Interviewer: How does an antibody grip a site made mostly of loops, where tyrosine rings lie among charged side chains and backbone groups seeking hydrogen bonds?

The target is an Immunity protein 45 domain-containing protein from Oscillospiraceae: MKLTDCPKPHLYRGTVLRFIGTYPFDKEYVDFMICEYHSAKEDRCPLALYCVSGYHAGYLEYVFPKEAQAEDAVAISTEWLKESWQTKVYDGCTANKVTVIG

The starting Fv is: VH: QVQLVQSGAEVKKPGASVKVSCKASGYTDDKDLDNWMRQAPGQGLEWMGWIRLGNGLTKYADKFQGRVTFTLDTSISTAYMELSRLRSDDTAVYYCARFDEEIRTFAYWGQGTLVTVSS VL: DVVMTQSPLSLPVTLGQPASISCRSSQSLLDGNDDNRLHWYLQKPGQSPQLLIYKASNRLSGVPDRFSGSGSGTDFTLKISRVEAEDVGVYYCMQLLTAPPTFGQGTKLEIK

Backbone model:
């Protein structure tokens, strides 16, 4: 389902966000996965996006800011991500062209 | 703001290799890509590939796959392009350029390095 | 690969007169944000390419306002409202939607 149509208030580790990439990605499906990011203090639940598709697989693409974290959860706020995708995460497409998988 | 300064002109014989350096000054980000282009005399521009500064990951244009290698020396902010098994049609000016994530194109270019391949 | 076709390839212009350069791509250059991933460069004699216009119509800071870019999808235009002597060189359009980046053949602008 598209990110903009996602009814879940929170997106957890393991969630895959799929879109059509632009340079330096080839024009093909690109998959970013929400993963743990362990550079933060113990009392934080840091999360980041890693590319898990194609030639760029395994590369850290985006470290979520603190305001992206859902209240009282180790998760990303879906509303924050809808609003911030294009301007903060990836400016090659709008959030309504991102597919939530998993 | 980034400045890119390349190594000097080279004259090589067919079958040799050449290594061109590109030294950056100014701001550098782990996500930044140094791109390599070339321009044969009187011709247009041709993309050769990129190297990502943060991890050294490379992508080569198909035409150059197996002959070109990009490397980094991050201690001196320098990228390298090495082209092997040179032939006369590799005579060109070689450019490094920095992909800018905000404007999504090549905003900063080195001054170019003429490589002449002649017997 | 995306083929970029420029016209004209040679453009002699009287000083102070307008100039127009056309660029056509073999496929749409619109990305998922409806931005056109088409860019214009000037290569002055003996120099490396310098960026003029990014994403079809955005003038880079420091580029004179006599330069403007327009178009969408597959058809793009660079215009110079009043050509000056410093505008002499070869103009390239380049697509950066997908790898490999590809350039037009170039348009050589000369003062006649």
């Amino acid at each position: 389902m598209k990110l903009t149509d996602c009814p879940k208030p929170h997106l957890y580790r393991g969630t895959v966000l799929r879109f059509i990439g632009t340079y330096p990605f080839d024009k093909e499906y690109v998959d970013f996965m929400i993963c743990e990011y362990h550079s933060a203090k113990e009392d934080r639940c840091p999360l980041a996006l890693y590319c898990v598709s194609g030639y760029h697989a395994g590369y850290l693409e985006y470290v979520f800011p603190k305001e992206a974290q859902a209240e009282d959860a180790v998760a990303i706020s879906t509303e924050w991500l809808k609003e911030s995708w294009q301007t903060k995460v990836y400016d090659g497409c709008t959030a309504n062209k991102v597919t939530v998988i998993g | 703001q980034v400045q890119l300064v390349q190594s000097g002109a080279e004259v090589k014989k067919p079958g040799a290799s050449v290594k061109v350096s590109c030294k950056a000054s100014g701001y550098t980000d782990d996500k930044d890509l140094d791109n390599w282009m070339r321009q044969a005399p009187g011709q247009g521009l041709e993309w050769m590939g990129w190297i990502r500064l943060g991890n050294g990951l490379t992508k080569y244009a198909d035409k150059f796959q197996g002959r070109v290698t990009f490397t980094l020396d991050t201690s001196i902010s320098t990228a390298y392009m090495e082209l092997s098994r040179l032939r006369s049609d590799d005579t060109a000016v070689y450019y490094c350029a920095r992909f800018d994530e905000e404007i999504r194109t090549f905003a900063y270019w080195g001054q170019g390095t003429l490589v002449t391949v002649s017997s | 690969d995306v083929v970029m076709t420029q016209s004209p390839l040679s453009l002699p212009v009287t000083l102070g007169q307008p100039a127009s350069i056309s660029c056509r791509s073999s496929q749409s250059l619109l990305d998922g944000n409806d931005d056109n991933r088409l860019h214009w460069y000037l290569q002055k004699p003996g120099q490396s390419p310098q960026l003029l216009i990014y994403k079809a119509s955005n003038r880079l800071s420091g580029v004179p306002d006599r330069f403007s870019g327009s178009g969408s999808g597959t058809d793009f235009t660079l215009k110079i409202s009043r050509v000056e002597a410093e505008d002499v060189g070869v103009y390239y359009c380049m697509q950066l939607l997908t790898a490999p980046p590809t350039f037009g053949q170039g348009t050589k602008l000369e003062i006649k």

Designer: All structures and binding outcomes here are computed, not measured. Numbering runs sequentially along each chain. Binder residues carry VH or VL, and unlabelled ones are the target's.

Interviewer: The first trial changes VH K to S at position 59 and VL N to T at position 33. What happens?

Designer: The pair is predicted to be deleterious. In CDR-H2, a salt bridge to D26 becomes a hydrogen bond. In CDR-L1, threonine touches G92 and C93 but lacks the hydrogen bonds to Q86 and the G92 backbone.

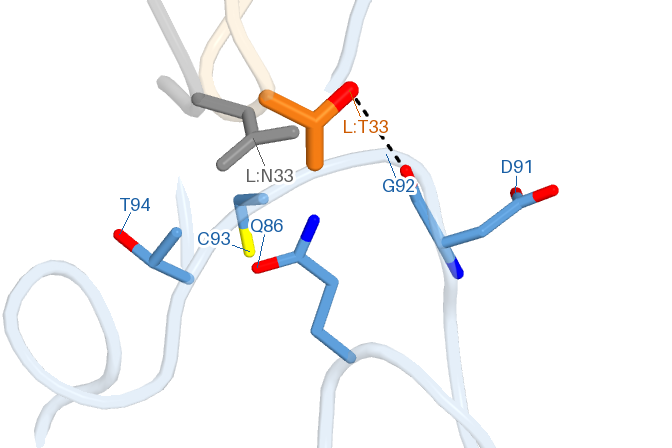
VL N to T at position 33 near Q86 and G92, with the old side chain gray, the new orange and target residues blue. The close-ups each come from a single predicted structure, whose polar contacts are dashed; the discussion ignores those that don't recur across predictions.

Interviewer: And VH N to M at position 55, with VL A to S at position 99?

Designer: This is a better predicted binder and becomes the current lead. Methionine extends CDR-H2's contact from Y59 to G58 and adds a backbone hydrogen bond to Y59. In CDR-L3, where alanine touches Y23, serine hydrogen-bonds to D26 through backbone and hydroxyl. Either mutation could be responsible.

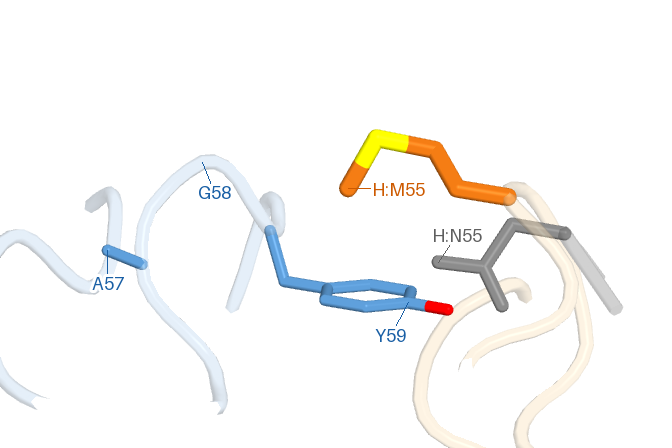
VH N to M at position 55, beside G58 and Y59.

Interviewer: What about VH N to L at position 35 and VL R to E at position 37?

Designer: They are predicted to be strongly deleterious. Leucine cannot make CDR-H1's hydrogen bond to Y23, and CDR-L1 loses its salt bridge to D91, which glutamate probably repels.

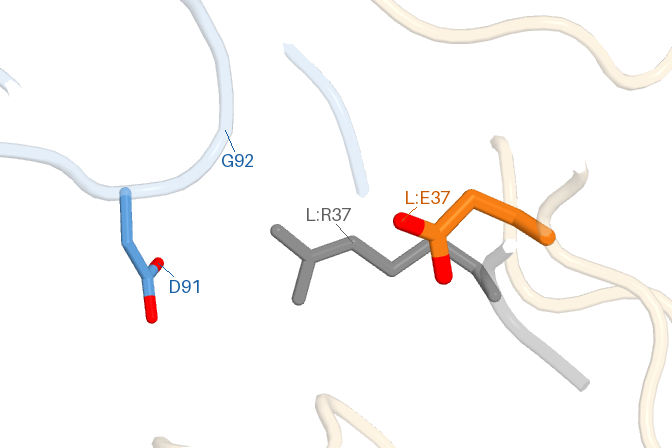
VL R to E at position 37, near D91 and G92.

Interviewer: VH T to V at position 58, with VL K to Q at position 55?

Designer: That is a poorer predicted binder. Valine preserves CDR-H2's backbone hydrogen bond to Y55, so the likelier cost is CDR-L2's lost salt bridge to D91.

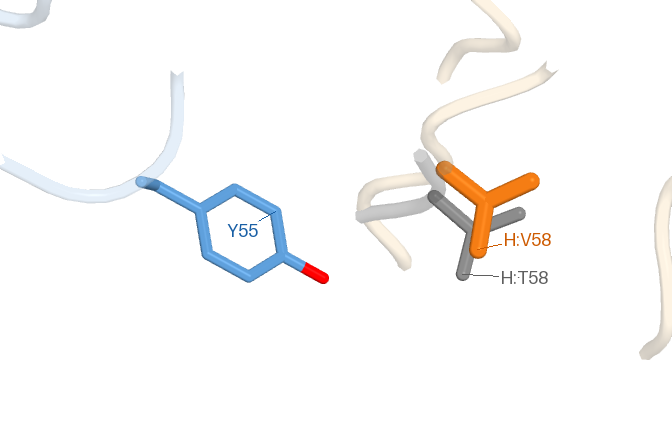
VH T to V at position 58, beside Y55.

Interviewer: How about VH M to N at position 55 and VH R to K at position 104?

Designer: The predicted effect is deleterious. Restoring asparagine gives up the G58 contact and a backbone bond to Y59. In CDR-H3, lysine still pairs with D91 but lacks arginine's hydrogen bonds to T22, Y23 and Y90.

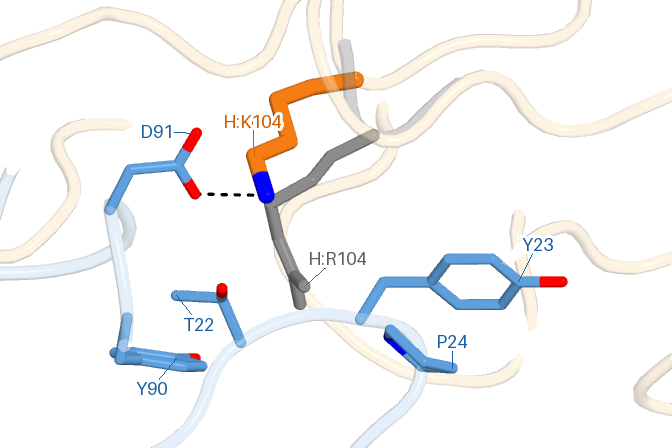
VH R to K at position 104, near T22, Y90 and D91.

Interviewer: VH R to Y at position 52, plus VL L to Y at position 96?

Designer: This is a far poorer predicted binder. In the current lead, the CDR-H2 arginine engages H56, Y59 and E61, and the CDR-L3 leucine rests against Y23. The variant cannot be placed reliably, so its contacts offer no explanation.

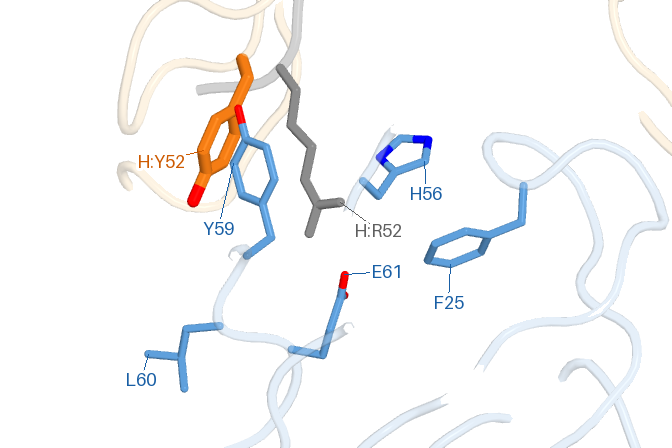
VH R to Y at position 52, overlaid on the earlier pose near H56, Y59 and E61.

Interviewer: What of VH L to D at position 57 and VL N to M at position 33?

Designer: The prediction is strongly deleterious. Aspartate abandons leucine's CDR-H2 contacts with Y55, H56 and Y59, perhaps because a small acid suits those rings poorly. Methionine lies along D91 to C93 but loses the hydrogen bonds to Q86 and G92.

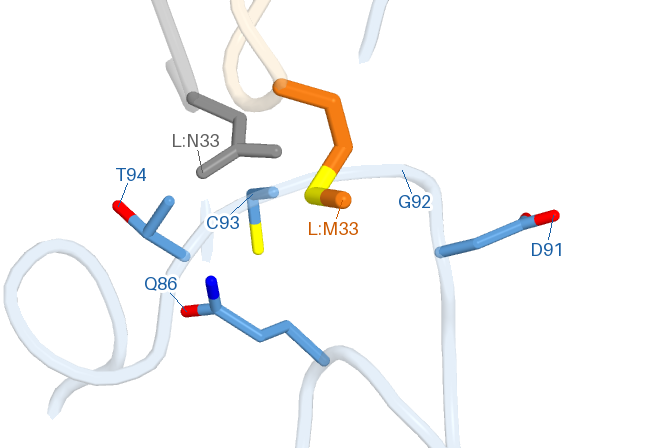
VL N to M at position 33, near Q86, G92 and C93.

Interviewer: VH L to W at position 57, with VH F to W at position 106?

Designer: They make a much poorer predicted binder. VH W57 keeps Y59 but loses Y55 and H56, while VH W106 in CDR-H3 retains little of phenylalanine's contact with Y23. The larger rings may fit badly.

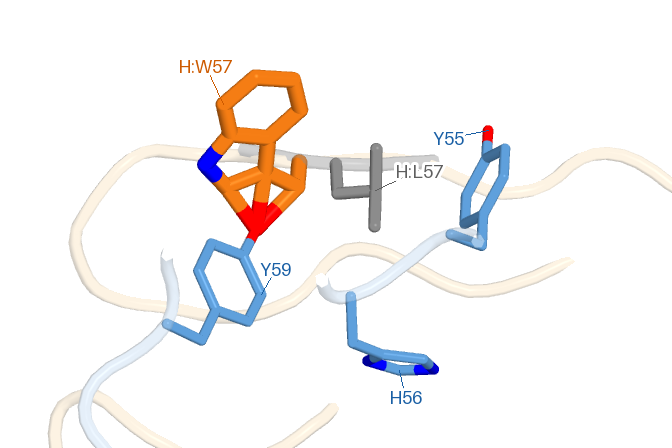
VH L to W at position 57, near Y55, H56 and Y59.

Interviewer: And N to F at both VH position 35 and VL position 33?

Designer: That is predicted to be highly deleterious. The rings touch Y23 and the C93 and K97 patch, respectively, but hydrogen bonds to Y23, Q86 and G92 disappear. Nonpolar contact seems an inadequate substitute.

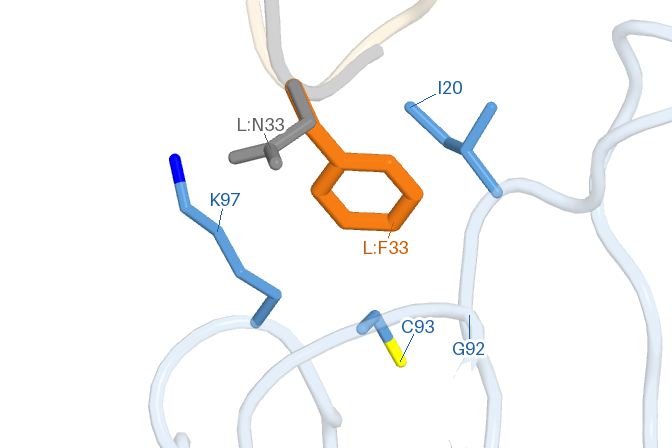
VL N to F at position 33 near C93 and K97, with the old binder overlaid on the new pose.

Interviewer: Within CDR-H2, VH R to V at position 52 and VH L to F at position 53?

Designer: The result is a poorer predicted binder. Valine touches Y55 but forfeits the E61 salt bridge and the bonds to H56 and Y59. Phenylalanine loses leucine's backbone bond to Y59.

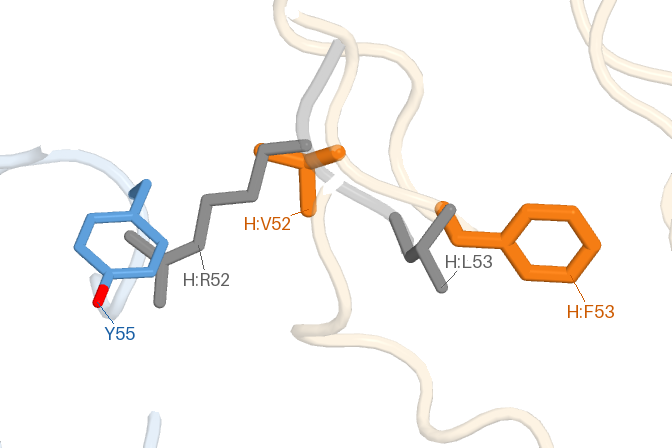
VH R to V at position 52 and L to F at position 53 near Y55, with the old binder overlaid on the new pose.

Interviewer: What about VH R to S at position 104 and VL T to Q at position 98?

Designer: The pair is predicted to be beneficial and joins the current lead. Serine reduces arginine's network to a hydrogen bond with D91, while glutamine in CDR-L3 keeps touching D26 and K27. These contacts do not explain the gain, though new ones elsewhere may contribute: VL R37 with T22, and VH L33 with Y23.

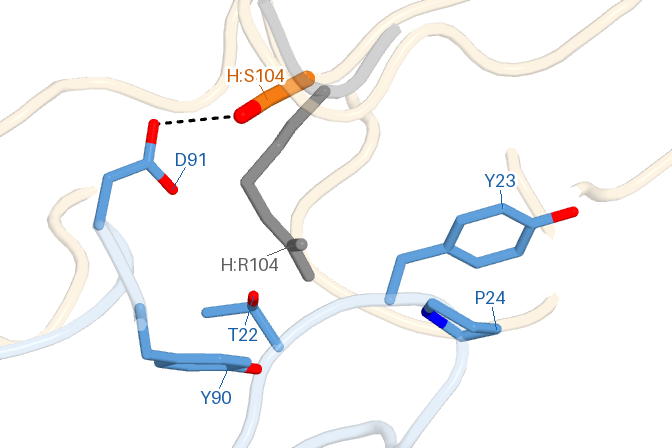
VH R to S at position 104, near T22, Y90 and D91.

Interviewer: VL N to Y at position 33, with VL L to Y at position 97?

Designer: This is a far poorer predicted binder. VL Y33 keeps Q86 but loses C93 and the G92 backbone bond. VL Y97, in CDR-L3, keeps T22 and its backbone bond to Y23 but loses K27.

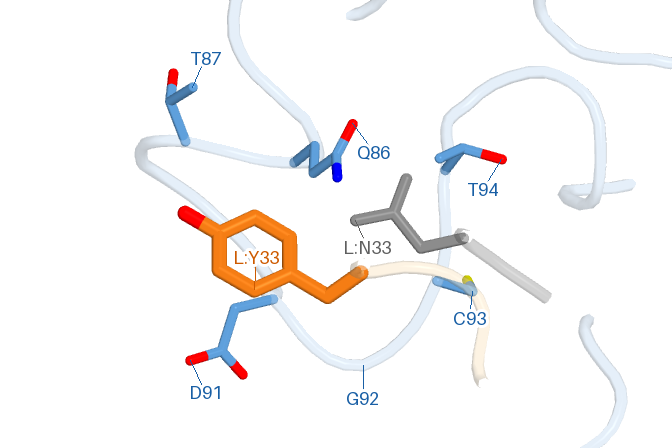
VL N to Y at position 33, near Q86 and G92.

Interviewer: And VH S to Y at position 104, with VL Q to V at position 98?

Designer: They are predicted to be neutral, so the current lead stays. Tyrosine leans on D91 instead of hydrogen-bonding, and valine still meets D26 and K27. Both positions appear tolerant.

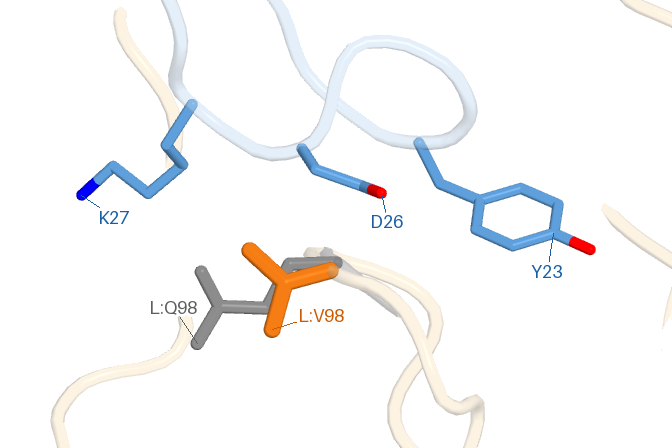
VL Q to V at position 98, beside D26 and K27.

Interviewer: VH W to Y at position 50, plus VL G to S at position 32?

Designer: The prediction is again neutral, and neither is kept. In CDR-H2, tyrosine retains Y23, P24 and H56, trading Y55 contact for a hydrogen bond to H56. In CDR-L1, serine loses a backbone bond to T94 but touches C93. The exchanges may balance.

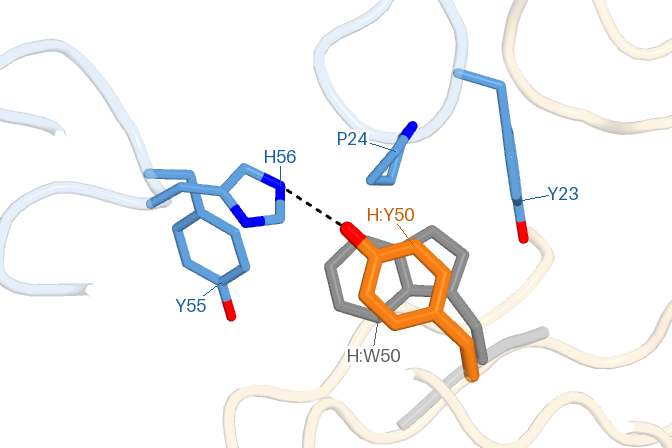
VH W to Y at position 50, near Y23, P24 and H56.

Interviewer: How about VH W to N at position 50 and VL N to L at position 33?

Designer: That combination is predicted to be strongly deleterious. It removes a ring spanning Y23, P24, Y55 and H56, and the asparagine beside G92. The modelled placement is too uncertain to say what replaces their contacts.

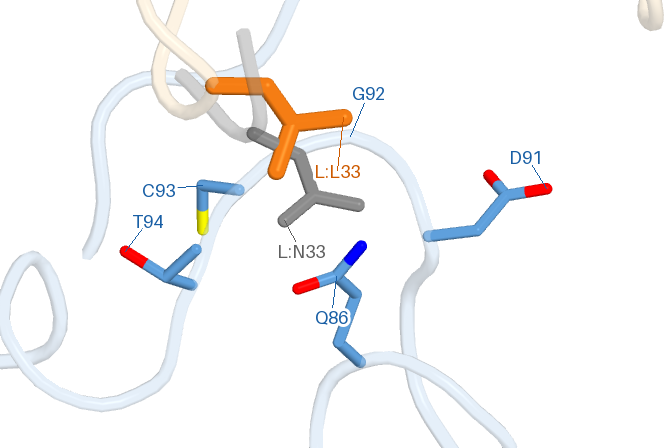
VL N to L at position 33, near Q86, G92 and C93.

Interviewer: VH R to Q at position 52, with VH L to M at position 53?

Designer: It is a much poorer predicted binder. Glutamine bonds to the Y55 backbone instead of engaging H56, Y59 and E61, and methionine loses the backbone bond to Y59. As with valine, the missing positive charge may matter.

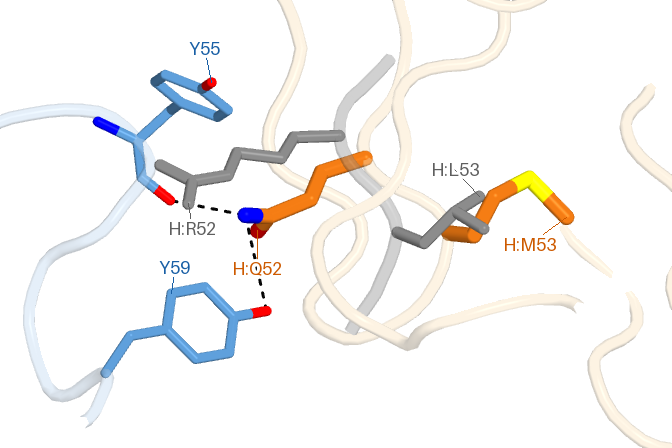
VH R to Q at position 52 and L to M at position 53 near Y55 and Y59, with the old binder overlaid on the new pose.

Interviewer: What of VH G to Q at position 56 and VH T to F at position 58?

Designer: These are predicted to be deleterious. Phenylalanine keeps the backbone bond to Y55, but VH positions 56 and 57 lose theirs to Y59. Glycine may permit a CDR-H2 turn that glutamine disfavors.

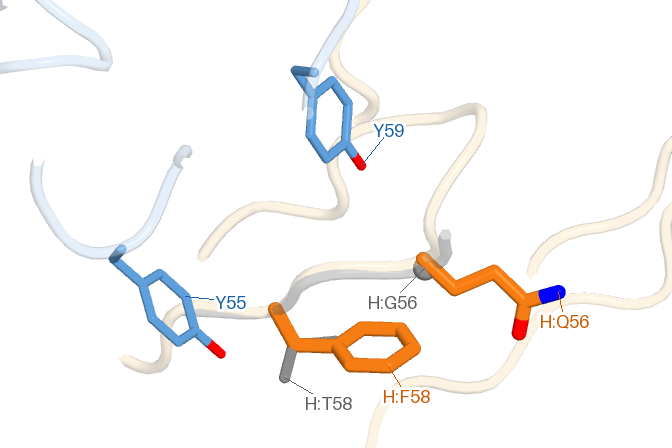
VH G to Q at position 56 and T to F at position 58, near Y55 and Y59.

Interviewer: And VH E to K at position 102, with VL D to T at position 35?

Designer: This is a better predicted binder and becomes the current lead. In CDR-H3, lysine only grazes D91, as glutamate does, and in CDR-L1, threonine loses aspartate's marginal contact with it. Direct contacts explain little, but removing acids near D91 may ease repulsion.

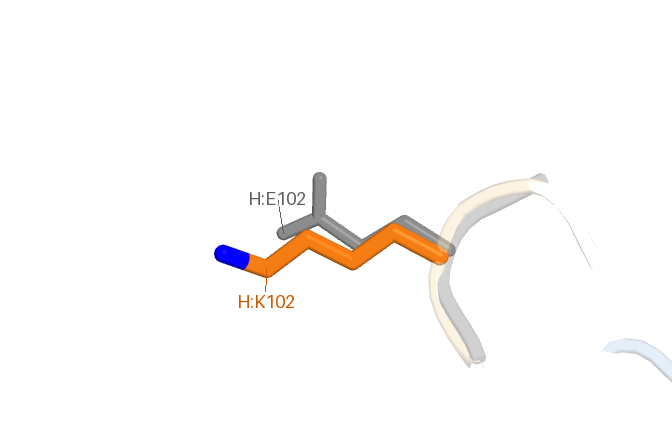
VH E to K at position 102, with no target residue close enough to draw.

Interviewer: Which design is best overall?

Designer: That one, a far better predicted binder than the start. It carries VH M55, K102 and S104, and VL T35, Q98 and S99.

Its sequence is: VH: QVQLVQSGAEVKKPGASVKVSCKASGYTDDKDLDNWMRQAPGQGLEWMGWIRLGMGLTKYADKFQGRVTFTLDTSISTAYMELSRLRSDDTAVYYCARFDEKISTFAYWGQGTLVTVSS VL: DVVMTQSPLSLPVTLGQPASISCRSSQSLLDGNDTNRLHWYLQKPGQSPQLLIYKASNRLSGVPDRFSGSGSGTDFTLKISRVEAEDVGVYYCMQLLQSPPTFGQGTKLEIK

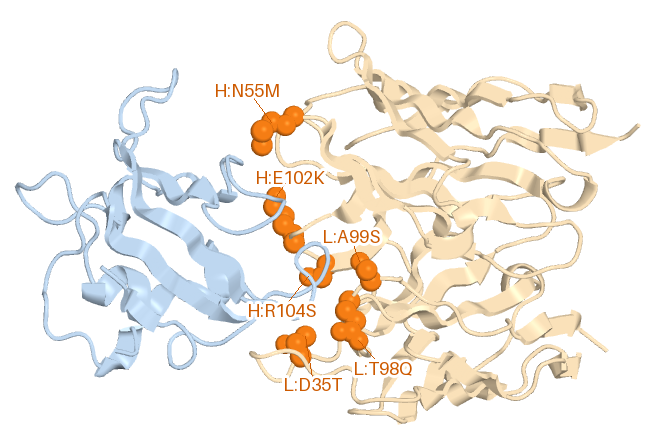
The final complex, with the target pale blue, the binder pale orange and side chains differing from the start as orange spheres.

Interviewer: So what does this target want from a binder?

Designer: The predictions favor surrounding Y23 with nonpolar side chains, including VH F99, VH F106, VL L96 and an aromatic at VH position 50, while VH N35 and VH W47 hydrogen-bond to it. Around Y55 and Y59, they favor VH M55, VH G56 and VH L57, combining hydrophobic contact with backbone bonds. The target's acids want positive partners: VH R52 for E61, VH K59 for D26, and VL R37 and VL K55 for D91. VL S99 adds a hydroxyl for D26, and VL N33 pairs with the G92 backbone.

They disfavor removing those salt bridges, placing acids near D91, enlarging the side chains around Y23, and replacing VH N35 or VL N33. Because the mutations come in pairs, each single-position preference remains an inference.